# Designing a nanobody against a bacterial Trm112 family protein

Target, a bacterial Trm112 family protein: MHTKDLFYASLICPITRMPLKLMSQDQVQAINDKINHRAIVTLQKQTVTEIFTNGLTTEDGRYFYRIDDDIPILLPDEAMMES

Starting nanobody, numbered sequentially rather than by an antibody scheme: QVQLVESGGGSVQAGGSLRLSCAASGNTFSIHTYGWFRQAPGKEREGVAALNTVIGRTYYADSVKGRFTVSLDNAKNTVYLQMNSLKPEDTALYYCAAMVLHPSPSTGRLKVYFYWGQGTQVTVSA

The predicted pose of the binder on its target:
Amino acid sequence: MHTKDLFYASLICPITRMPLKLMSQDQVQAINDKINHRAIVTLQKQTVTEIFTNGLTTEDGRYFYRIDDDIPILLPDEAMMES
Amino acid sequence: QVQLVESGGGSVQAGGSLRLSCAASGNTFSIHTYGWFRQAPGKEREGVAALNTVIGRTYYADSVKGRFTVSLDNAKNTVYLQMNSLKPEDTALYYCAAMVLHPSPSTGRLKVYFYWGQGTQVTVSA
């Protein structure tokens, strides 16, 4: 477990107010595969085209958020979801 | 800014208990999460326990579940780690940490800041 992983598990989804958890690398790879097949969209239904290396997800797996250089990007408009 | 001071470390035989304390001062109302981390010689620092101050949830590493309990005394701004059934594998330098979330002034994106104490040594002998 990375030093910061436990902290990231305590973050709150800005849309649902559910706790977030750090995505495993298997989870990240699964979503990146779907990004490559244009199956991931933003909340505004814009197709996500850029893969990511670290992220957070809700416990139910509905929303995904990027971590960019240790900065969680917790803006509703940048939330990712399966289309 | 936040300052964190740990205390309560020491030596104990396997099966024993210790309680670590972490006194927080400064802008403590901004703290989103308290955490306990540990680092054994030759190993990476790992998360042990955390307490989310917003929703009151606690989180534990699998290796300490059922043995360690994190708690917060709001009146004293002090976080505790109760460590029971200690094992030699728990020997490490234990750090208190605090996570603070700030929105970026230019984008509104949340930035995570971490504050760390100096650490307190826990040694568990067979």

All structures and outcomes here are computed predictions, untested by experiment.

## The three CDR loops

The first variant put glutamine in place of the nanobody's Ile55 (CDR2) and tryptophan in place of Phe114 (CDR3). It ranked about level with the starting design, which remained the current lead. Neither had a reliable placement on the target.

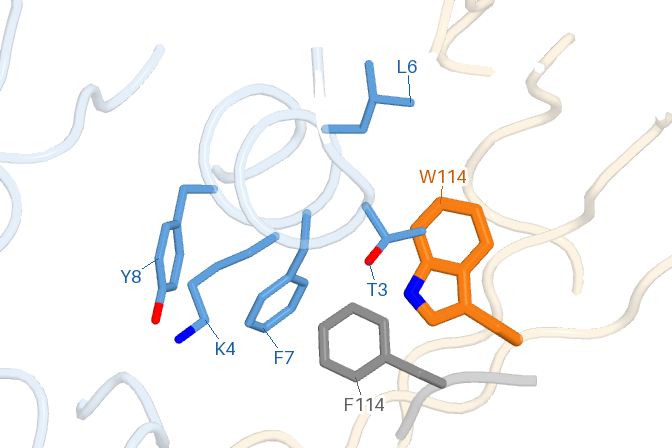
Tryptophan in place of Phe114 near target Lys4, Phe7 and Tyr8, with the old side chain gray, the new orange and the target blue. Throughout, dashed lines are the polar contacts of just the one model drawn; the description keeps to bonds found in a majority of the models.

Isoleucine in place of Thr33, in CDR1, ranked worse. It exchanged a hydroxyl for hydrocarbon, but without a dependable pose no contact could explain the decline.

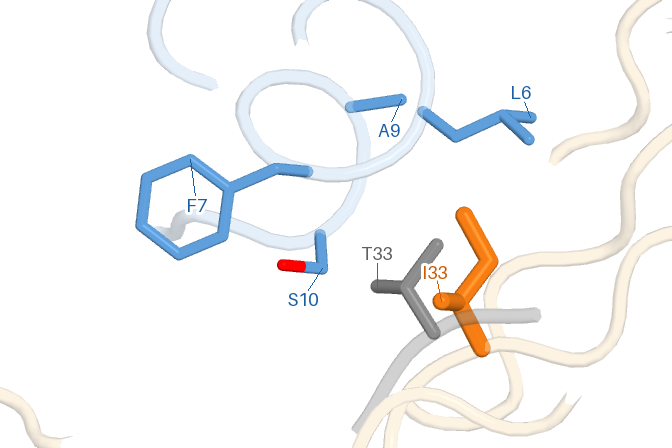
Isoleucine in place of Thr33 near target Phe7 and Ser10.

In CDR3, isoleucine in place of Ala97, with tyrosine in place of both Arg109 and Phe114, also ranked worse. The pose stayed uncertain.

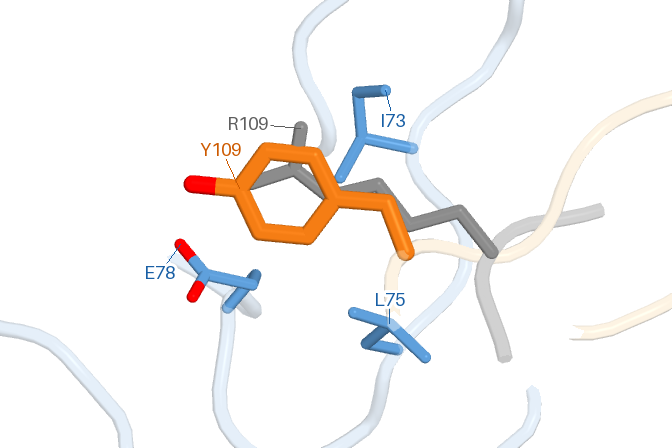
Tyrosine in place of Arg109 near target Ile73, Leu75 and Glu78.

The next variant carried phenylalanine in place of Tyr34 (CDR1), serine in place of Asn52 and histidine in place of Tyr59 (both CDR2), and glutamate in place of Arg109. It ranked worse, with no clear interface to interpret.

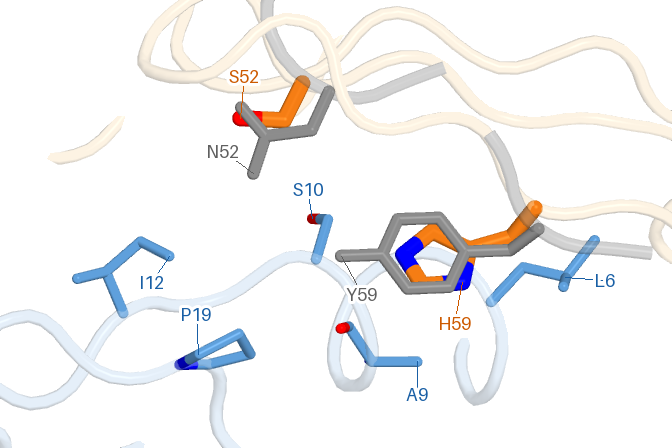
Histidine in place of Tyr59 and serine in place of Asn52 near target Ala9 and Ser10.

Valine in place of Thr33 and arginine in place of Tyr34 gave a worse ranking and no settled pose. Both replacements of Thr33 had removed its hydroxyl, hinting that this group was useful.

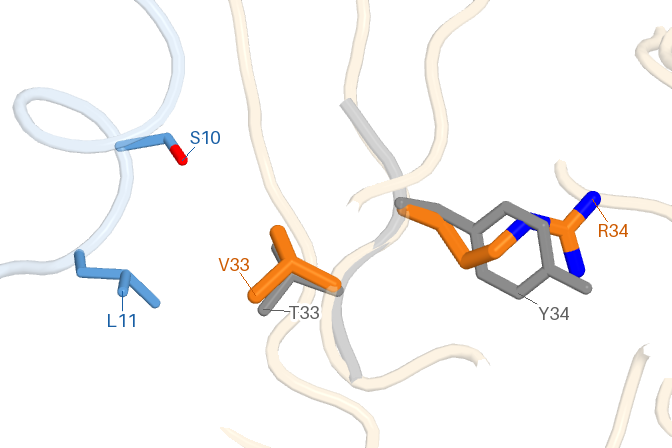
Valine in place of Thr33 and arginine in place of Tyr34 near target Ser10 and Leu11, with the old binder overlaid on the new pose.

With glutamate in place of Gly35 (CDR1) and aspartate in place of Asn52, the design ranked worse. The added negative charges left its placement unresolved.

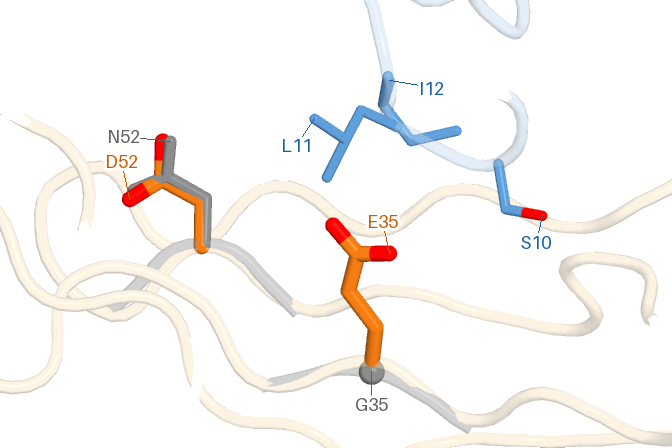
Glutamate in place of Gly35 and aspartate in place of Asn52 near target Ser10 and Ile12, with the old binder overlaid on the new pose.

Arginine in place of Tyr59, glycine in place of Ala98 (CDR3) and glutamate in place of Arg109 ranked worse together. Again, no trustworthy contacts offered a reason.

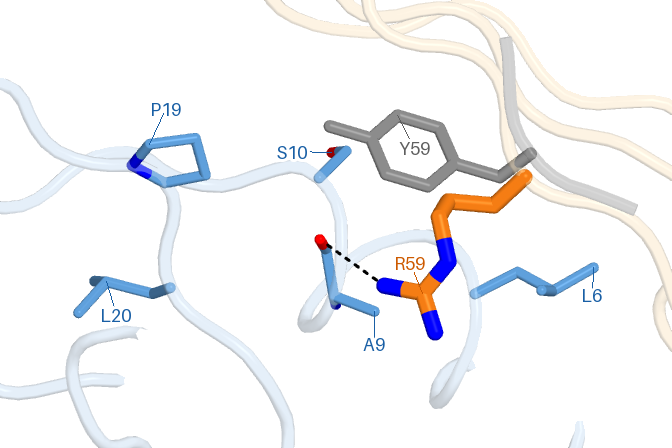
Arginine in place of Tyr59 near target Leu6, Ala9 and Ser10.

Leucine in place of Tyr34, isoleucine in place of Gly35 and aspartate in place of Phe114 likewise ranked worse, without a convincing pose. The starting design remained the current lead.

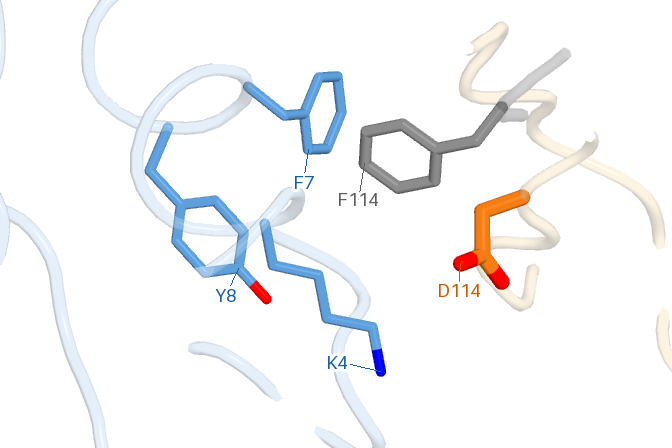
Aspartate in place of Phe114 near target Lys4, Phe7 and Tyr8.

## CDR3 and its neighboring loops

A variant with tyrosine in place of Leu101 and proline in place of Leu110, both in CDR3, ranked better and became the current lead. A defined interface appeared. Tyr101 lay against target Pro72 and Leu74 and hydrogen-bonded to their backbone, while Pro110 rested on target Ile73 and Leu75. Tyrosine offers both a packing surface and a polar tip, and proline may have stiffened the loop, though their contributions were not separated.

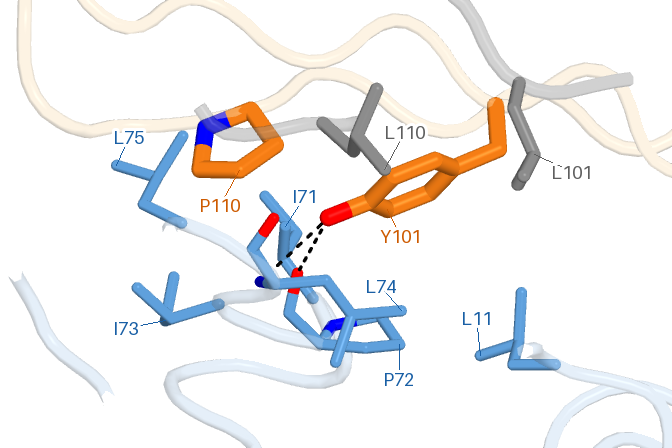
Proline in place of Leu110 and tyrosine in place of Leu101 beside target Pro72, Ile73, Leu74 and Leu75.

Isoleucine in place of both His32 and Tyr34 (CDR1), tryptophan in place of Tyr101 and methionine in place of Pro105 (CDR3) ranked far worse. The pose became unreliable. In the current lead, His32 had leaned on target Leu11 and Pro105 on target Leu75. Losing these contacts or Tyr101's hydroxyl could have been responsible.

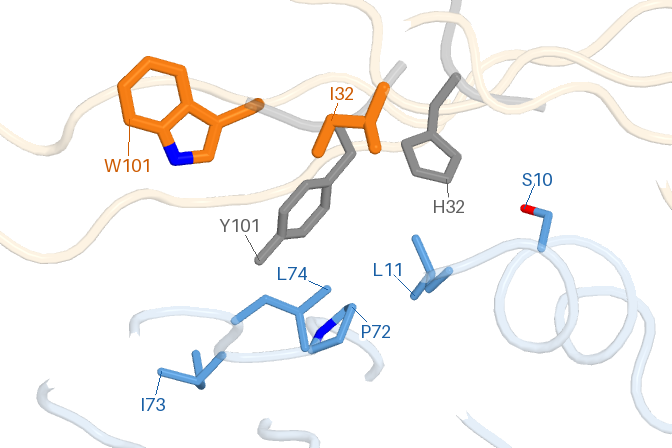
Tryptophan in place of Tyr101 and isoleucine in place of His32 near target Leu11, Pro72 and Leu74.

Next came asparagine in place of His32, glutamate in place of Val54 (CDR2), valine in place of Tyr59 and arginine in place of Lys111 (CDR3). The combination ranked better and was carried forward. Where Val54 had packed against target Ile12, Glu54 formed a salt bridge with target Arg17. Val59 kept tyrosine's contacts with target Ala9 and Ser10 and added target Leu6, while Asn32 and Arg111 only grazed the target. Nearby, the nanobody's Arg57 gained a hydrogen bond to the backbone of target Ala9. A better CDR2 fit plausibly outweighed losses elsewhere, including Arg109's salt bridge to target Asp69.

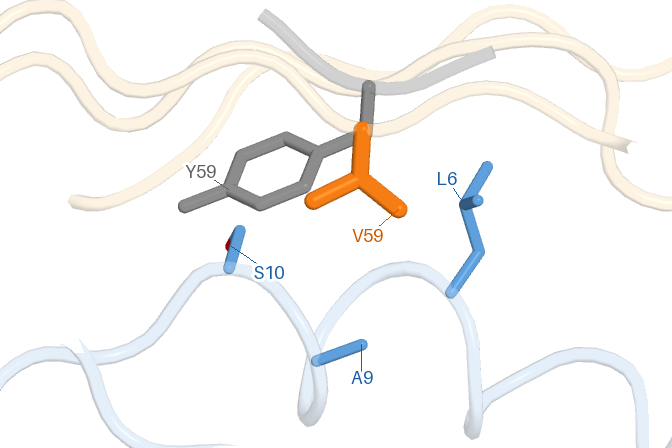
Valine in place of Tyr59 beside target Leu6, Ala9 and Ser10.

Histidine in place of Asn32 and leucine in place of Pro110 restored two original residues and ranked far worse. Leu110 reached target Leu75 but no longer Ile73, His32 found no steady partner, and the nanobody's Arg57 lost contacts. Because an earlier lead had tolerated His32, the proline seemed the likelier loss.

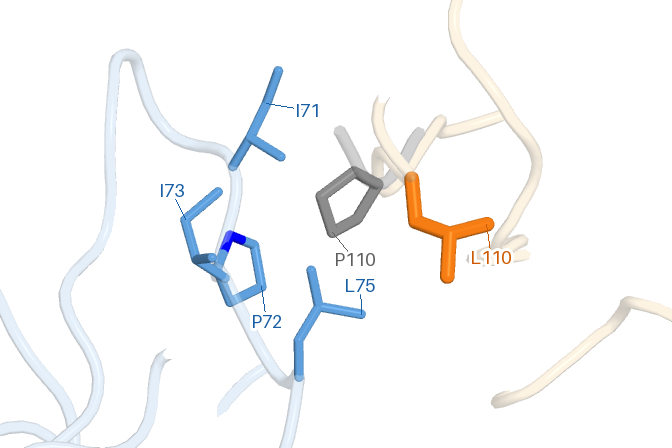
Leucine in place of Pro110 near target Ile73 and Leu75.

## The face toward the target's N-terminal helix

Tyrosine in place of Asn52 with aspartate in place of Phe114 ranked far worse, and the pose was no longer dependable. Asn52 had hydrogen-bonded to the backbone of target Ser10, and Phe114 had packed against target Lys4 and Phe7. A bulky ring may have crowded the first site, and a carboxylate probably suited the aromatic neighbor at the second poorly.

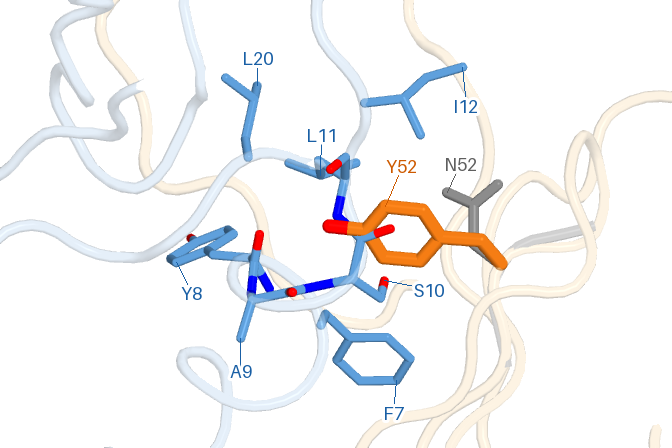
Tyrosine in place of Asn52 near target Ser10 and Ile12, laid onto the earlier design's pose.

Methionine in place of Tyr34 ranked better on its own, giving a new current lead. Both side chains merely brushed target Phe7, so the benefit appeared indirect. The nanobody's framework Phe37 shifted from target Leu6 to Lys4, its Ala50 shifted from target Leu6 to Phe7, and its Met99 gained target Tyr8. Flexible methionine may have let these neighbors settle against the helix.

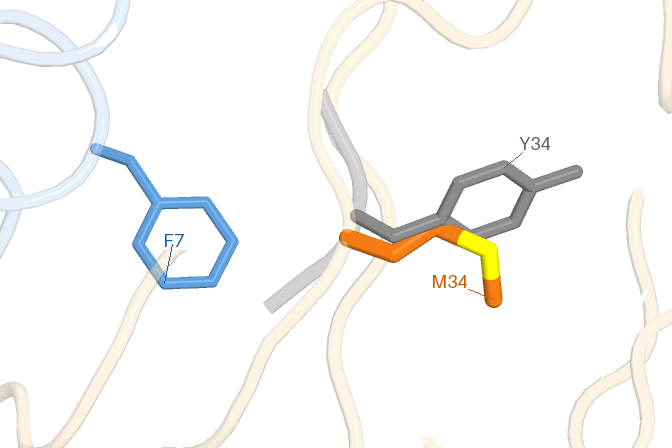
Methionine in place of Tyr34 near target Phe7.

## Along the CDR loops

Leucine in place of each of Met99, Tyr101, Pro110 and Val112, all in CDR3, ranked worse. Leu99 kept target Phe7 but lost Tyr8 and Leu11, Leu101 made no steady contact, and Leu110 again missed target Ile73. Leu112 moved onto target Leu11, Pro72 and Leu74, and Arg111 gained a salt bridge with target Glu78, evidently without compensating. Hydrophobicity alone seemed a poor substitute for specific shapes and hydrogen bonds.

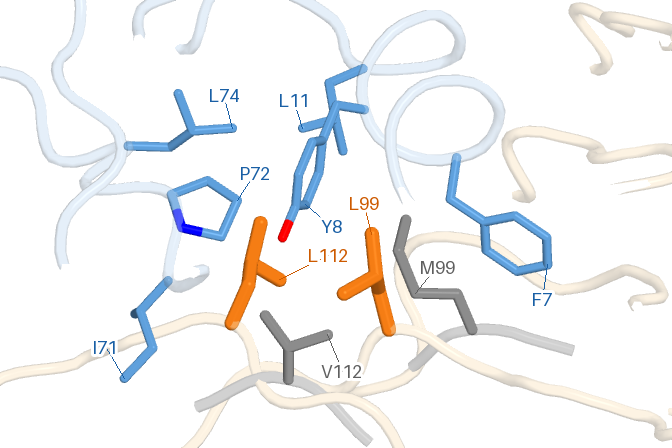
Leucine in place of Val112 and Met99 near target Phe7, Tyr8, Leu11 and Pro72.

Threonine in place of Val100, in CDR3, ranked worse despite the similar size. Neither residue steadily touched the target, yet the nanobody's Phe37 lost target Lys4 and its Val112 lost target Tyr8. Valine may have supported the loop from within.

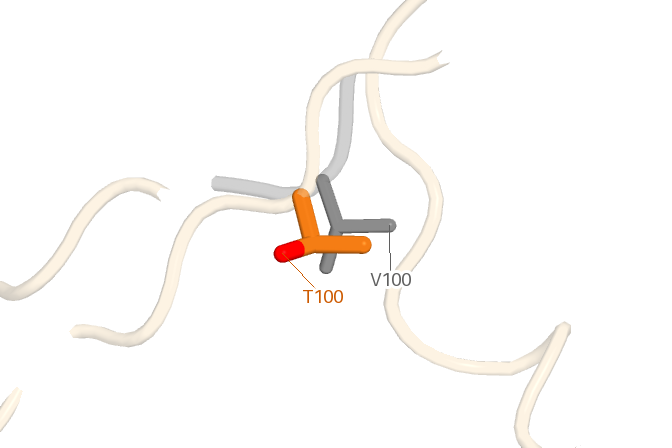
Threonine in place of Val100, with no target residue close enough to draw.

Aspartate in place of Ser30 (CDR1), with lysine in place of His102 and aspartate in place of Ser104 (CDR3), ranked better and became the current lead. None of these positions held a steady target contact before or after, but the nanobody's Arg109 gained a salt bridge with target Glu78. The new charges might have adjusted the loop, although the contacts did not show how.

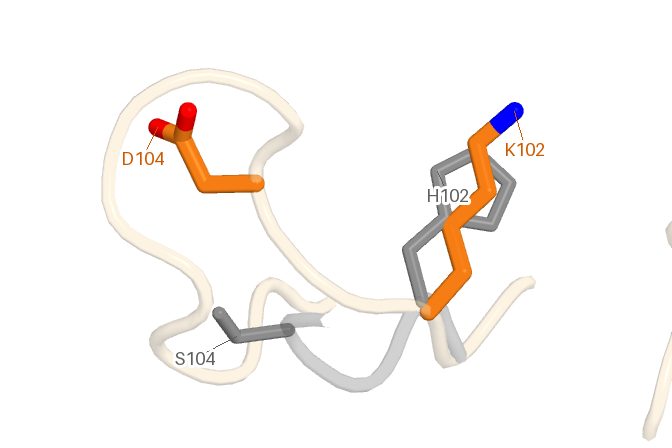
Aspartate in place of Ser104 and lysine in place of His102, with the old binder overlaid on the new pose and no target residue nearby.

Another variant had alanine in place of Glu54, phenylalanine in place of Ile55 and lysine in place of Arg57 in CDR2, plus glycine in place of Pro110. It ranked far worse. The salt bridges to target Arg17 and Glu78 disappeared. Phe55 still met target Ile12, and Lys57 target Pro19, but lysine lacked arginine's hydrogen bonds to the backbone of target Ala9 and Leu20. Gly110 only skimmed the target. The damage was probably shared.

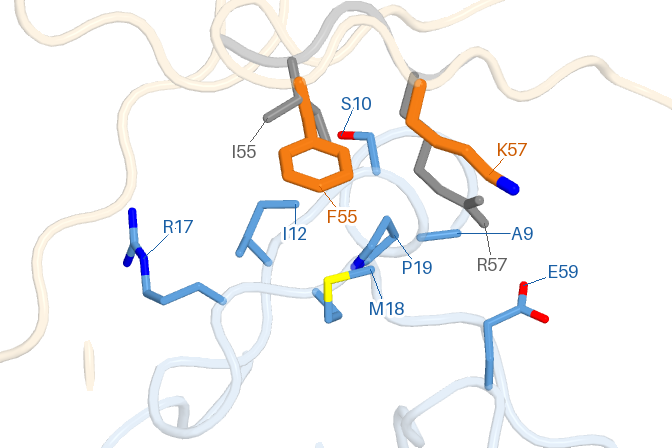
Lysine in place of Arg57 and phenylalanine in place of Ile55 near target Ala9, Ile12 and Pro19.

Serine in place of Ala50, arginine in place of Asn52 and glutamate in place of Val59, all in CDR2, ranked far worse. Ser50 gained a hydrogen bond to the backbone of target Leu6, but Arg52 abandoned target Ser10 for Ile12, and Glu59 retained only target Ala9. Glu54's salt bridge also broke. Long, charged side chains apparently fitted poorly this close to the helix.

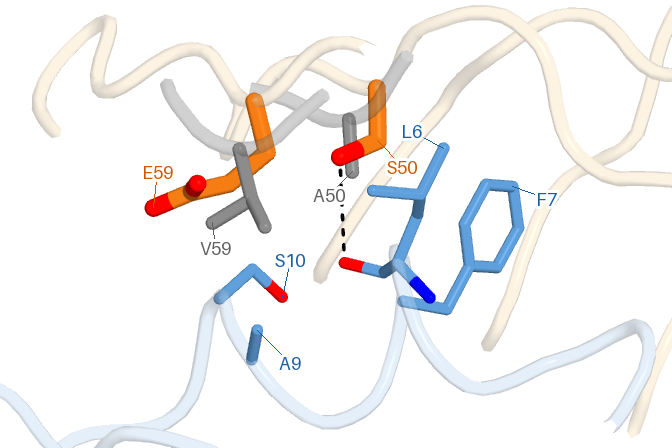
Glutamate in place of Val59 and serine in place of Ala50 near target Leu6, Phe7 and Ala9.

## What the target asks of a binder

The best design was the lead that introduced Asp30, Lys102 and Asp104, and it retained Asn32, Met34, Glu54, Val59, Tyr101, Pro110 and Arg111. It ranked far better than the start, with a confidently predicted interface.

Its sequence: QVQLVESGGGSVQAGGSLRLSCAASGNTFDINTMGWFRQAPGKEREGVAALNTEIGRTVYADSVKGRFTVSLDNAKNTVYLQMNSLKPEDTALYYCAAMVYKPDPSTGRPRVYFYWGQGTQVTVSA

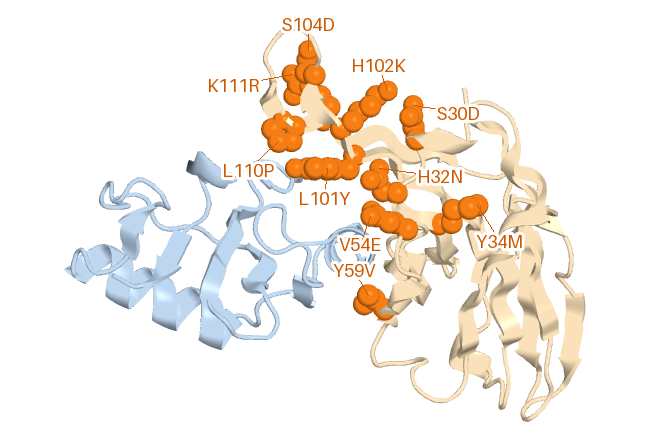
The final complex, with the target pale blue, the nanobody pale orange and side chains that differ from the start as orange spheres.

The predictions favored nonpolar cover for the target's helix around Phe7 and Tyr8, supplied by the nanobody's Phe37, Ala50, Ala97, Met99, Val112 and Phe114, with compact Val59 beside target Leu6. At target Ser10 they favored small hydrogen-bonding partners, Thr33 and Asn52. The target's loop from Pro72 to Leu75 suited Tyr101, which both packed and bonded to backbone, and rigid Pro110. Charged residues served at the edges: Glu54 opposite target Arg17, Arg109 opposite target Glu78, and Arg57 bonding to target backbone.

The predictions disfavored bulk at nanobody position 52, charge at 59 or 114, and replacement of Thr33, Tyr101 or Pro110, though most of that evidence came from combined mutations. The isolated mutations at 34 and 100 suggested that residues with little or no target contact also deserve care, with methionine preferred over tyrosine at 34 and valine over threonine at 100.